The target is a DUF2019 domain-containing protein from Bacteroidota.

Target sequence: MKKIVDIETALKMFEDASITQVESTENGNYKVGNKNYEKVINAASFLKSQNSIESLFQLLDHQHKGPRLWSACYILHLDEKKAIKVLKEISKQAGIIGSTAEITLDEWKKGNLTFL

Starting minibinder sequence: MDVKKRILLRVLKAAREVFKEKGFDIEDIEILIDAFESGEISIDEVFEIRLENEGPEEFEILKVFFSVAKQIFEQLKQ

Backbone model:
């Protein structure tokens, strides 16, 4: 795996890994899902270290629900209203990704989550 | 109820709904949910469970839901 060395690379990795993480999770491939979840985390950590987590705002309206789901998670601290709207829309879907969004939103509202 | 227990219980119930949608037998996951909710088994024991008559697809689905629970656990405060 290439190391993250700049913001552009981190954003690309976050986007690509979010897509793969969601698709593999929905297909029952937990090993690929777990690996790509770690890539999402690593990319987000890099963006935070560069004071650039707000660059994830551009992914909130992505065509794929993967980047929308994961960017909304990290945007909760920056623009709670926009992030909640995205998570609510995803939570309406039946299945594991909708459940992830629903549980994330509920625990966020209870004050239990941090996301970096 | 403990936050991790609440989350895992919701995750197990979501997995049950996926089993229903795919036409899988839900008797074993119902037994698992009941045992976990009652405190008969712990969170760690849930993650190690193998359902009786579990097929490859049920195993993969269950592991994916366990991965989701663990991912949410990683985002919990303190």
């Amino acid at each position: 795996m290439k190391k993250i060395v700049d913001i552009e690379t981190a954003l690309k990795m976050f986007e690509d890994a979010s897509i793969t993480q969601v698709e593999s999770t929905e297909n029952g491939n937990y090993k690929v899902g777990n690996k790509n979840y770690e890539k999402v985390i690593n990319a987000a950590s890099f963006l935070k270290s560069q004071n650039s987590i707000e660059s994830l705002f551009q992914l909130l309206d992505h065509q794929h629900k993967g980047p929308r789901l994961w960017s909304a998670c990290y945007i909760l601290h920056l623009d709670e209203k926009k992030a909640i709207k995205v998570l609510k829309e995803i939570s309406k879907q039946a299945g594991i990704i909708g459940s992830t969004a629903e549980i994330t939103l509920d625990e966020w509202k209870k004050g239990n989550l941090t996301f970096l | 109820m403990d936050v991790k227990k609440r989350i895992l219980l919701r995750v197990l119930k979501a997995a049950r709904e996926v089993f229903k949608e795919k036409g899988f037998d839900i008797e074993d996951i119902e037994i698992l949910i009941d045992a976990f909710e009652s405190g008969e088994i712990s969170i760690d024991e849930v993650f190690e469970i193998r359902l009786e008559n579990e097929g490859p697809e049920e195993f993969e689905i269950l592991k994916v839901f366990f991965s989701v629970a663990k991912q949410i656990f990683e985002q919990l405060k303190q």

All structures and effects on binding described here are computed, and none has been tested experimentally.

## Round 1: A14R

The binder's A14, in helix 1, only grazes the target's S99. With A14R, predicted binding gets worse. The arginine hydrogen-bonds to S99 and forms a salt bridge with the target's E102, while the binder's R6 stops packing against the target's K110. The new pairing may not repay the cost of confining a long, charged side chain.

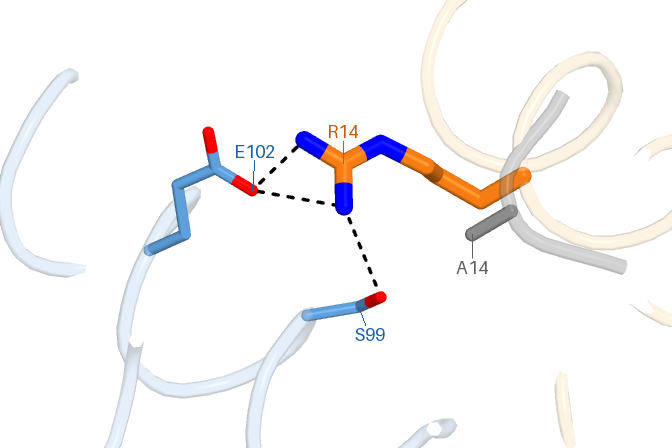
A14R beside the target's S99 and E102, with the old side chain gray, the new one orange and target residues blue. Only one of the repeated predictions is pictured each time, with dashes for its possible hydrogen bonds; the discussion ignores those that don't recur across predictions.

## Round 2: Q71D, E74Q, Q75E

All three helix 4 residues touch the target's Y37, with E74 and Q75 hydrogen-bonding to it. This variant is a weaker predicted binder than the starting design. D71 and E75 keep their Y37 contacts, but Q74 loses its hydrogen bond. That loss or the added negative charge could be responsible.

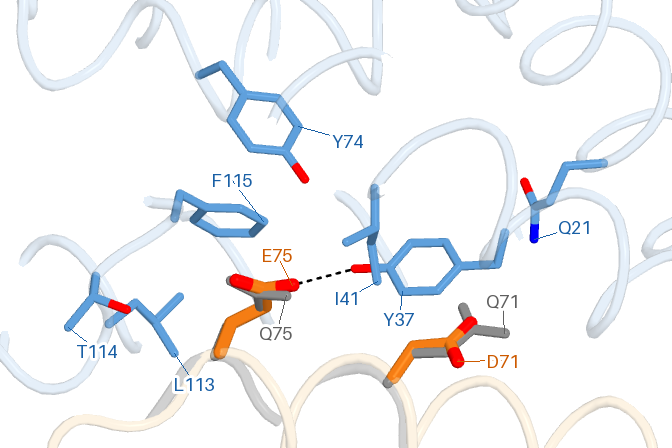
Q75E and Q71D near the target's Y37, T114 and F115.

## Round 3: V3Y

V3, early in helix 1, rests against the target's N112. The modeled outcome of V3Y is a loss of binding. Tyrosine adds a hydrogen bond to N112, but the binder's L76 comes off the target's L113, so the ring may unsettle nearby packing.

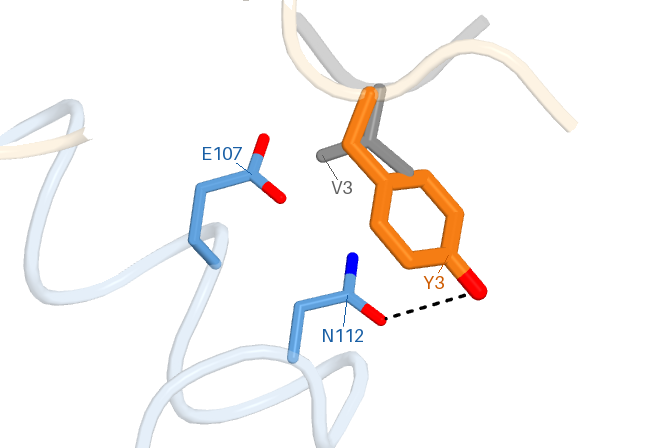
V3Y with the target's E107 and N112.

## Round 4: S67K, I72W, Q75H

In helix 4, S67 hydrogen-bonds to the target's N34, I72 packs against its I103, and Q75 holds its Y37, T114 and F115. The variant is predicted to bind about as well as the starting design. K67 trades N34 for the target's Y30, H75 keeps glutamine's partners, and W72 reaches the target's W70, T100, T104, L113 and F115. The binder's V64, V68 and L76 lose packing, perhaps cancelling the gains.

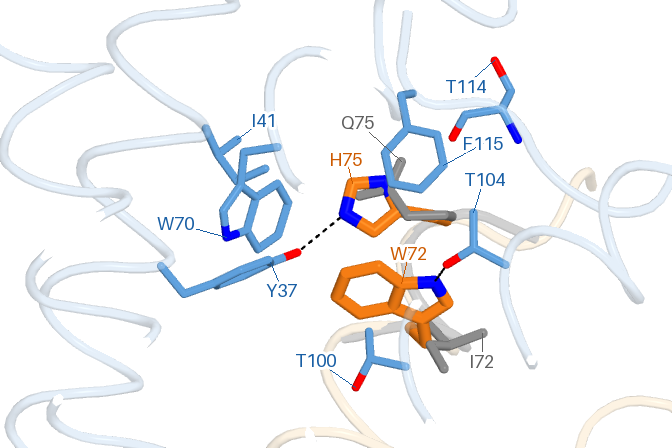
Q75H and I72W among the target's Y37, W70, T100, T104 and F115.

## Round 5: S67A, E74R, Q75M

These swaps replace the helix 4 side chains that hydrogen-bond to the target's N34 and Y37. The model flags a large affinity loss. Those bonds disappear: A67 leans on Y37, R74 hardly reaches it, and M75 turns to the target's L113 and L116. Losing the polar contacts together is a plausible cause.

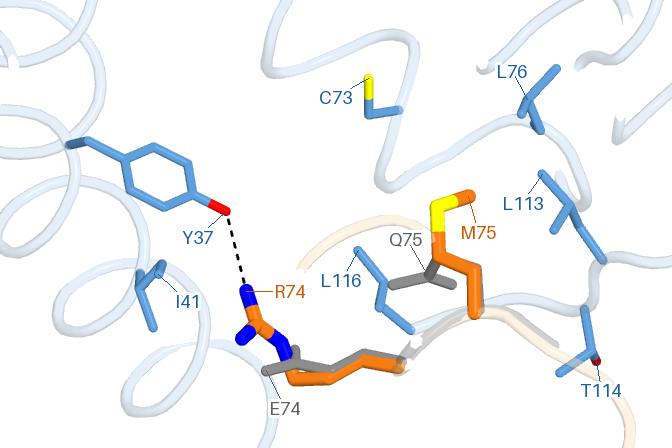
Q75M and E74R near the target's Y37, L113 and L116, with the old binder superposed on the new pose.

## Round 6: R10K, I41M, S67D

R10, in helix 1, forms salt bridges with the target's E102 and D106. The binder's I41 lies in a loop without steady target contact, and S67 bonds to the target's N34. Predicted binding stays about where it was. K10 pairs with D106 and the target's E107, D67 still bonds to N34, and M41 remains uninvolved, so the essential chemistry seems preserved.

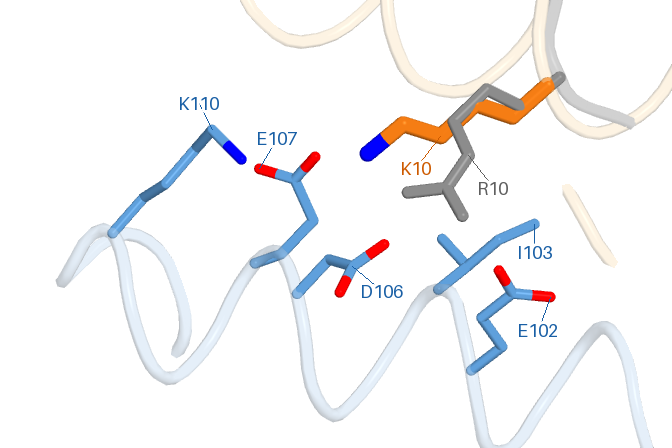
R10K beside the target's E102, D106 and E107.

## Round 7: V68M

V68, in helix 4, packs against the target's I96 and T100. The V68M variant is a stronger predicted binder and becomes the best design so far. Methionine keeps both contacts and extends to the target's S99. Its longer, flexible side chain probably fills this largely nonpolar patch more completely.

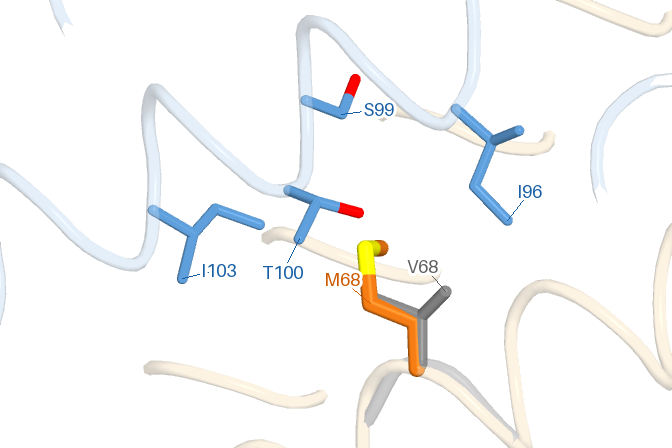
V68M against the target's I96, S99, T100 and I103.

## Round 8: Q71Y

In the V68M design, Q71 hydrogen-bonds to the target's N34 and lies against its Y37. The computed outcome of Q71Y is a large loss of binding. The ring reaches the target's W70, C73 and Y74, but the N34 bond goes, and the binder's E60, K63 and V64 lose contacts. Accommodating tyrosine seems to pull helix 4 off its seat.

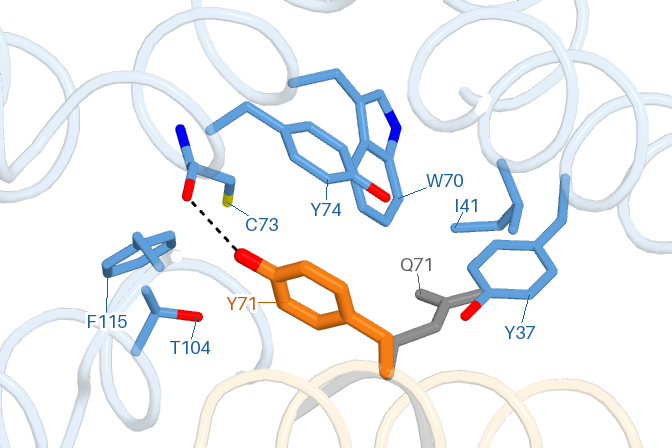
Q71Y among the target's Y37, W70, C73 and Y74, with the old binder superposed on the new pose.

## Round 9: F65M

F65, in helix 4, packs against the target's I96. F65M behaves as a compromised binder in the model. Methionine still touches I96, but the binder's M68 loses the target's S99. The rigid ring may brace this patch better than a flexible chain does.

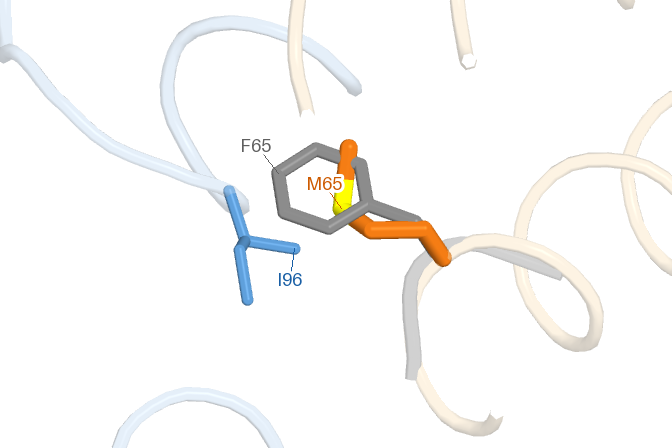
F65M next to the target's I96.

## Round 10: V11A, K63Q, Q75K

V11, in helix 1, brushes the target's I103, K63 packs against its Y30, and Q75 contacts its Y37, T114 and F115. The prediction flags an affinity gain, and all three swaps join V68M in the best design so far. A11 and Q63 keep the old contacts, while K75 gives up the Y37 bond but retains F115 packing and backbone pairing with T114. The binder's I7 and M68 now reach I103, and its F59 reaches Y30. Closer seating may explain the gain, though no single swap can be credited.

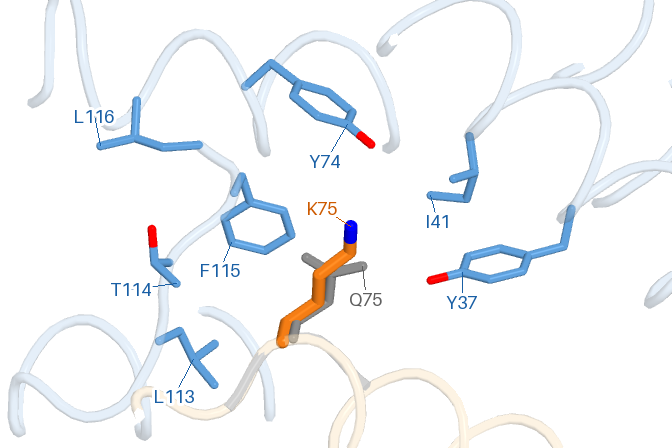
Q75K near the target's Y37, T114 and F115.

## Round 11: A14M, E60L, K77W

A14 skims the target's S99, E60 in helix 4 touches its G28, and K77 in the binder's tail lies along its G111 to T114 loop. Predicted binding gets much worse. M14 adds packing on the target's E102 and I103, L60 reaches its Y30, and W77 keeps the backbone pairing with N112. The binder's R10, F59 and L76 each lose packing, so the added bulk may disturb the fit.

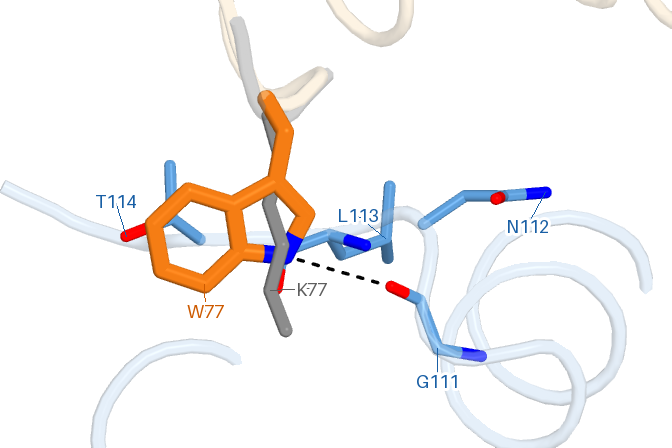
K77W along the target's G111, N112, L113 and T114.

## Round 12: E60V

E60 sits against the target's G28. The E60V variant is predicted to be no different from the best design so far and is not kept. Valine scarcely touches G28 or the target's Y30, suggesting that the glutamate contributes little.

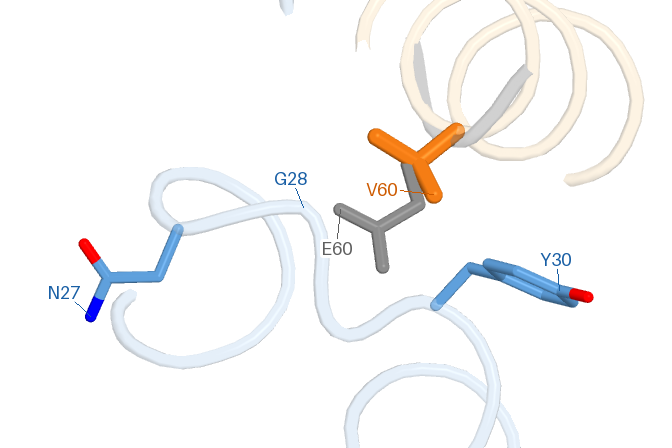
E60V near the target's N27, G28 and Y30.

## Round 13: I7L, F65L, L76Q

I7, in helix 1, packs against the target's I103 and E107, F65 against its I96, and L76, in the tail, against its N112 and L113. The predicted outcome is a large loss of binding. The model cannot place this binder reliably, so there are no contacts to interpret. Altering several hydrophobic supports at once may be too much.

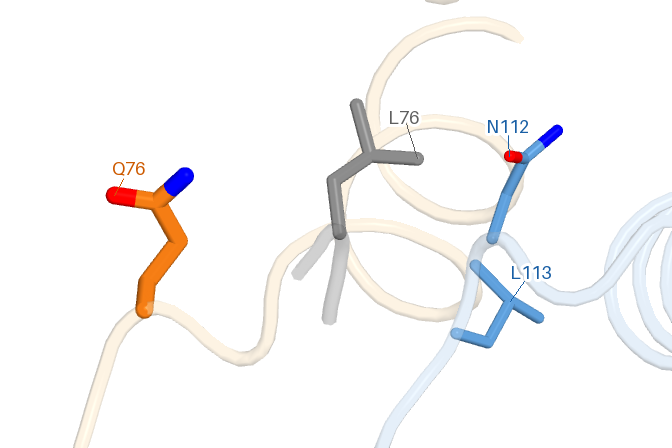
L76Q by the target's N112 and L113, with the variant superposed on the earlier design's pose.

## Round 14: V3T, I7T, V64H

V3 and I7 support helix 1 on the target's N112, I103 and E107, while V64 nestles among its T25, G28, Y30 and I96. The variant behaves as a severely compromised binder in the model. The pose shifts, T3 leaves N112, T7 leaves I103, and H64 moves toward the target's Y37 and T100. New hydrogen bonds to E107 and T100 apparently cannot replace the nonpolar fit.

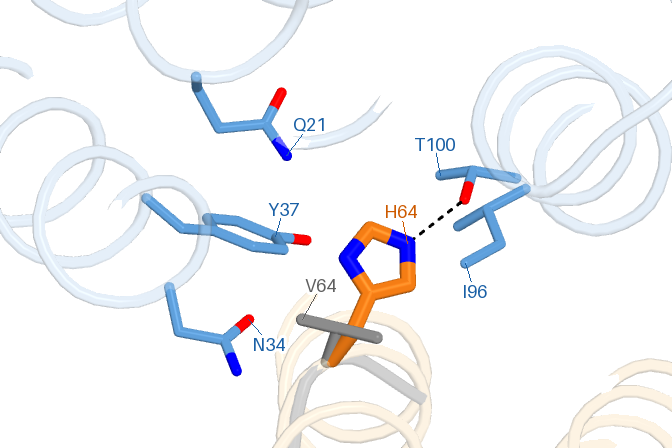
V64H near the target's Y37, I96 and T100, with the old binder superposed on the new pose.

## Round 15: A11V, F59M, Q71N

A11 lightly touches the target's I103, F59 in helix 4 rests on its Y30, and Q71 bonds to its N34. The model flags a large drop in affinity. The restored V11 still only grazes I103, M59 makes no steady contact, and the shorter N71 loses the N34 bond. The binder's I7, E60 and Q63 also lose contacts, suggesting a looser fit overall.

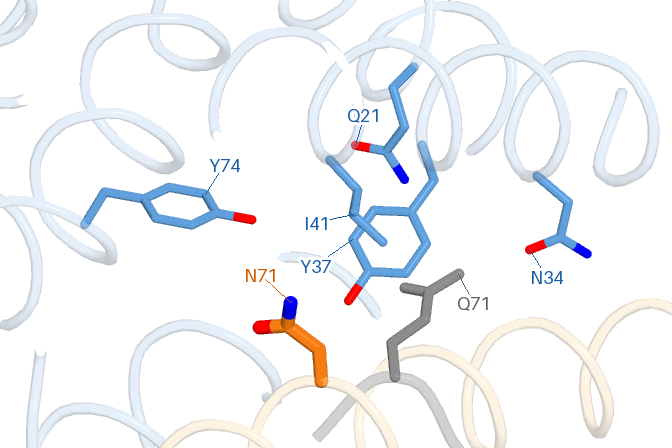
Q71N near the target's N34 and Y37.

## Round 16: A11G, Q63L, E74K

A11 and E74 sit lightly against the target's I103 and Y37, respectively, and Q63 packs against its Y30. Predicted binding gets much worse, even though G11 and L63 keep their contacts and K74 gains a salt bridge with the target's E38. The binder's F59 and L76 lose packing, but the contacts hardly explain so large a drop. Glycine may destabilize helix 1.

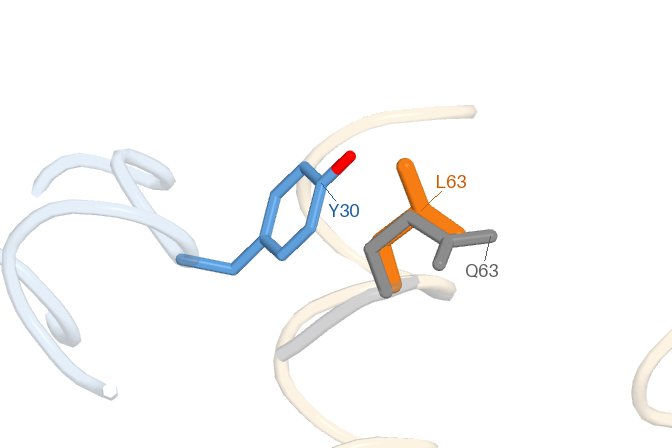
Q63L against the target's Y30.

## Round 17: R10M

R10 pairs with the target's E102 and D106 and packs against its I103. The R10M variant is a far weaker predicted binder than the best design so far. Methionine keeps the I103 contact but loses the salt bridges. Since lysine was tolerated in round 6, albeit alongside other swaps, positive charge is probably what matters here.

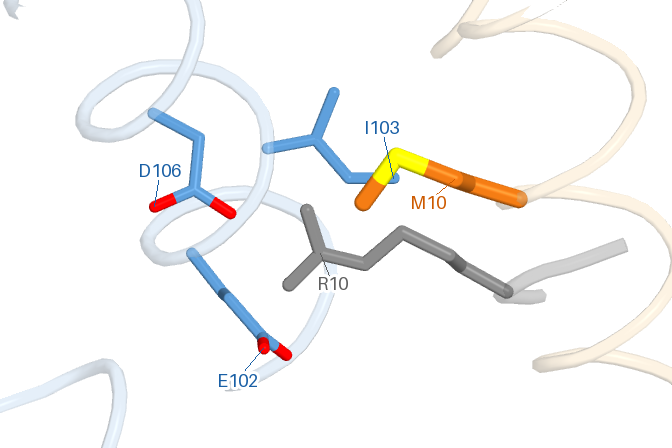
R10M beside the target's E102, I103 and D106.

## Round 18: F59R, S67R, Q71L

F59 packs against the target's Y30, while S67 and Q71 both hydrogen-bond to its N34. The computed outcome is a large loss of binding. R67 keeps the N34 bond and adds a salt bridge with the target's E38, but R59 loses Y30, and L71 leaves N34 for the target's I41 and W70. As in round 15, giving up F59 and Q71 together may be the cost.

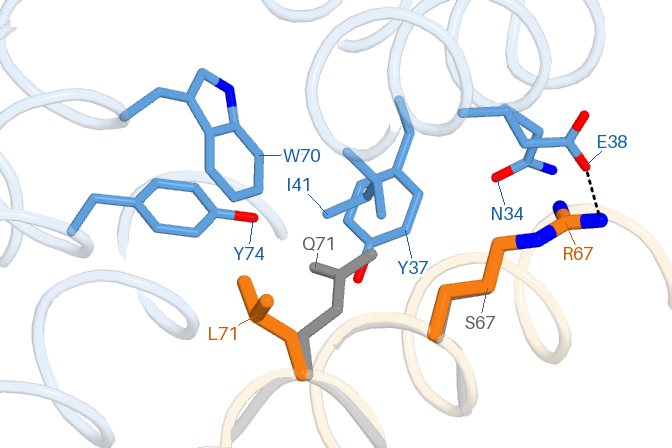
Q71L and S67R near the target's N34, E38, I41 and W70, with the old binder superposed on the new pose.

## What the target wants

The best design overall comes from round 10 and carries V11A, K63Q, V68M and Q75K. It has a confidently modeled interface and is predicted to bind far better than the starting design.

Final sequence: MDVKKRILLRALKAAREVFKEKGFDIEDIEILIDAFESGEISIDEVFEIRLENEGPEEFEILQVFFSMAKQIFEKLKQ

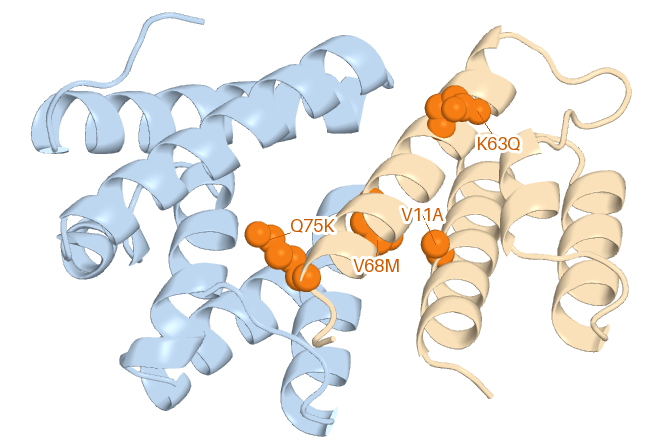
The final complex, with the target pale blue, the binder pale orange and side chains that differ from the start as orange spheres.

The predictions favor a nonpolar center over the target's I96, T100 and I103, built from the binder's I7, V64, F65, M68 and I72. Methionine at 68 is the only improvement traced to one swap, and phenylalanine is preferred to methionine at 65. Around that center, they favor a positive charge at binder position 10 for the target's E102 and D106, and glutamine at 71 for its N34 and Y37. The binder's F59 and Q63 cover the target's Y30, while its K75, L76 and K77 lie along the target's C-terminal loop, partly through backbone hydrogen bonds.

Binder position 60 tolerates valine, and 67 accepts some other polar residues, at least in combination. The predictions argue against tyrosine at 3 or 71, long side chains at 14, a neutral replacement at 10, and making several hydrophobic supports polar at once. An extra salt bridge or hydrogen bond repeatedly fails to help when the existing packing slips.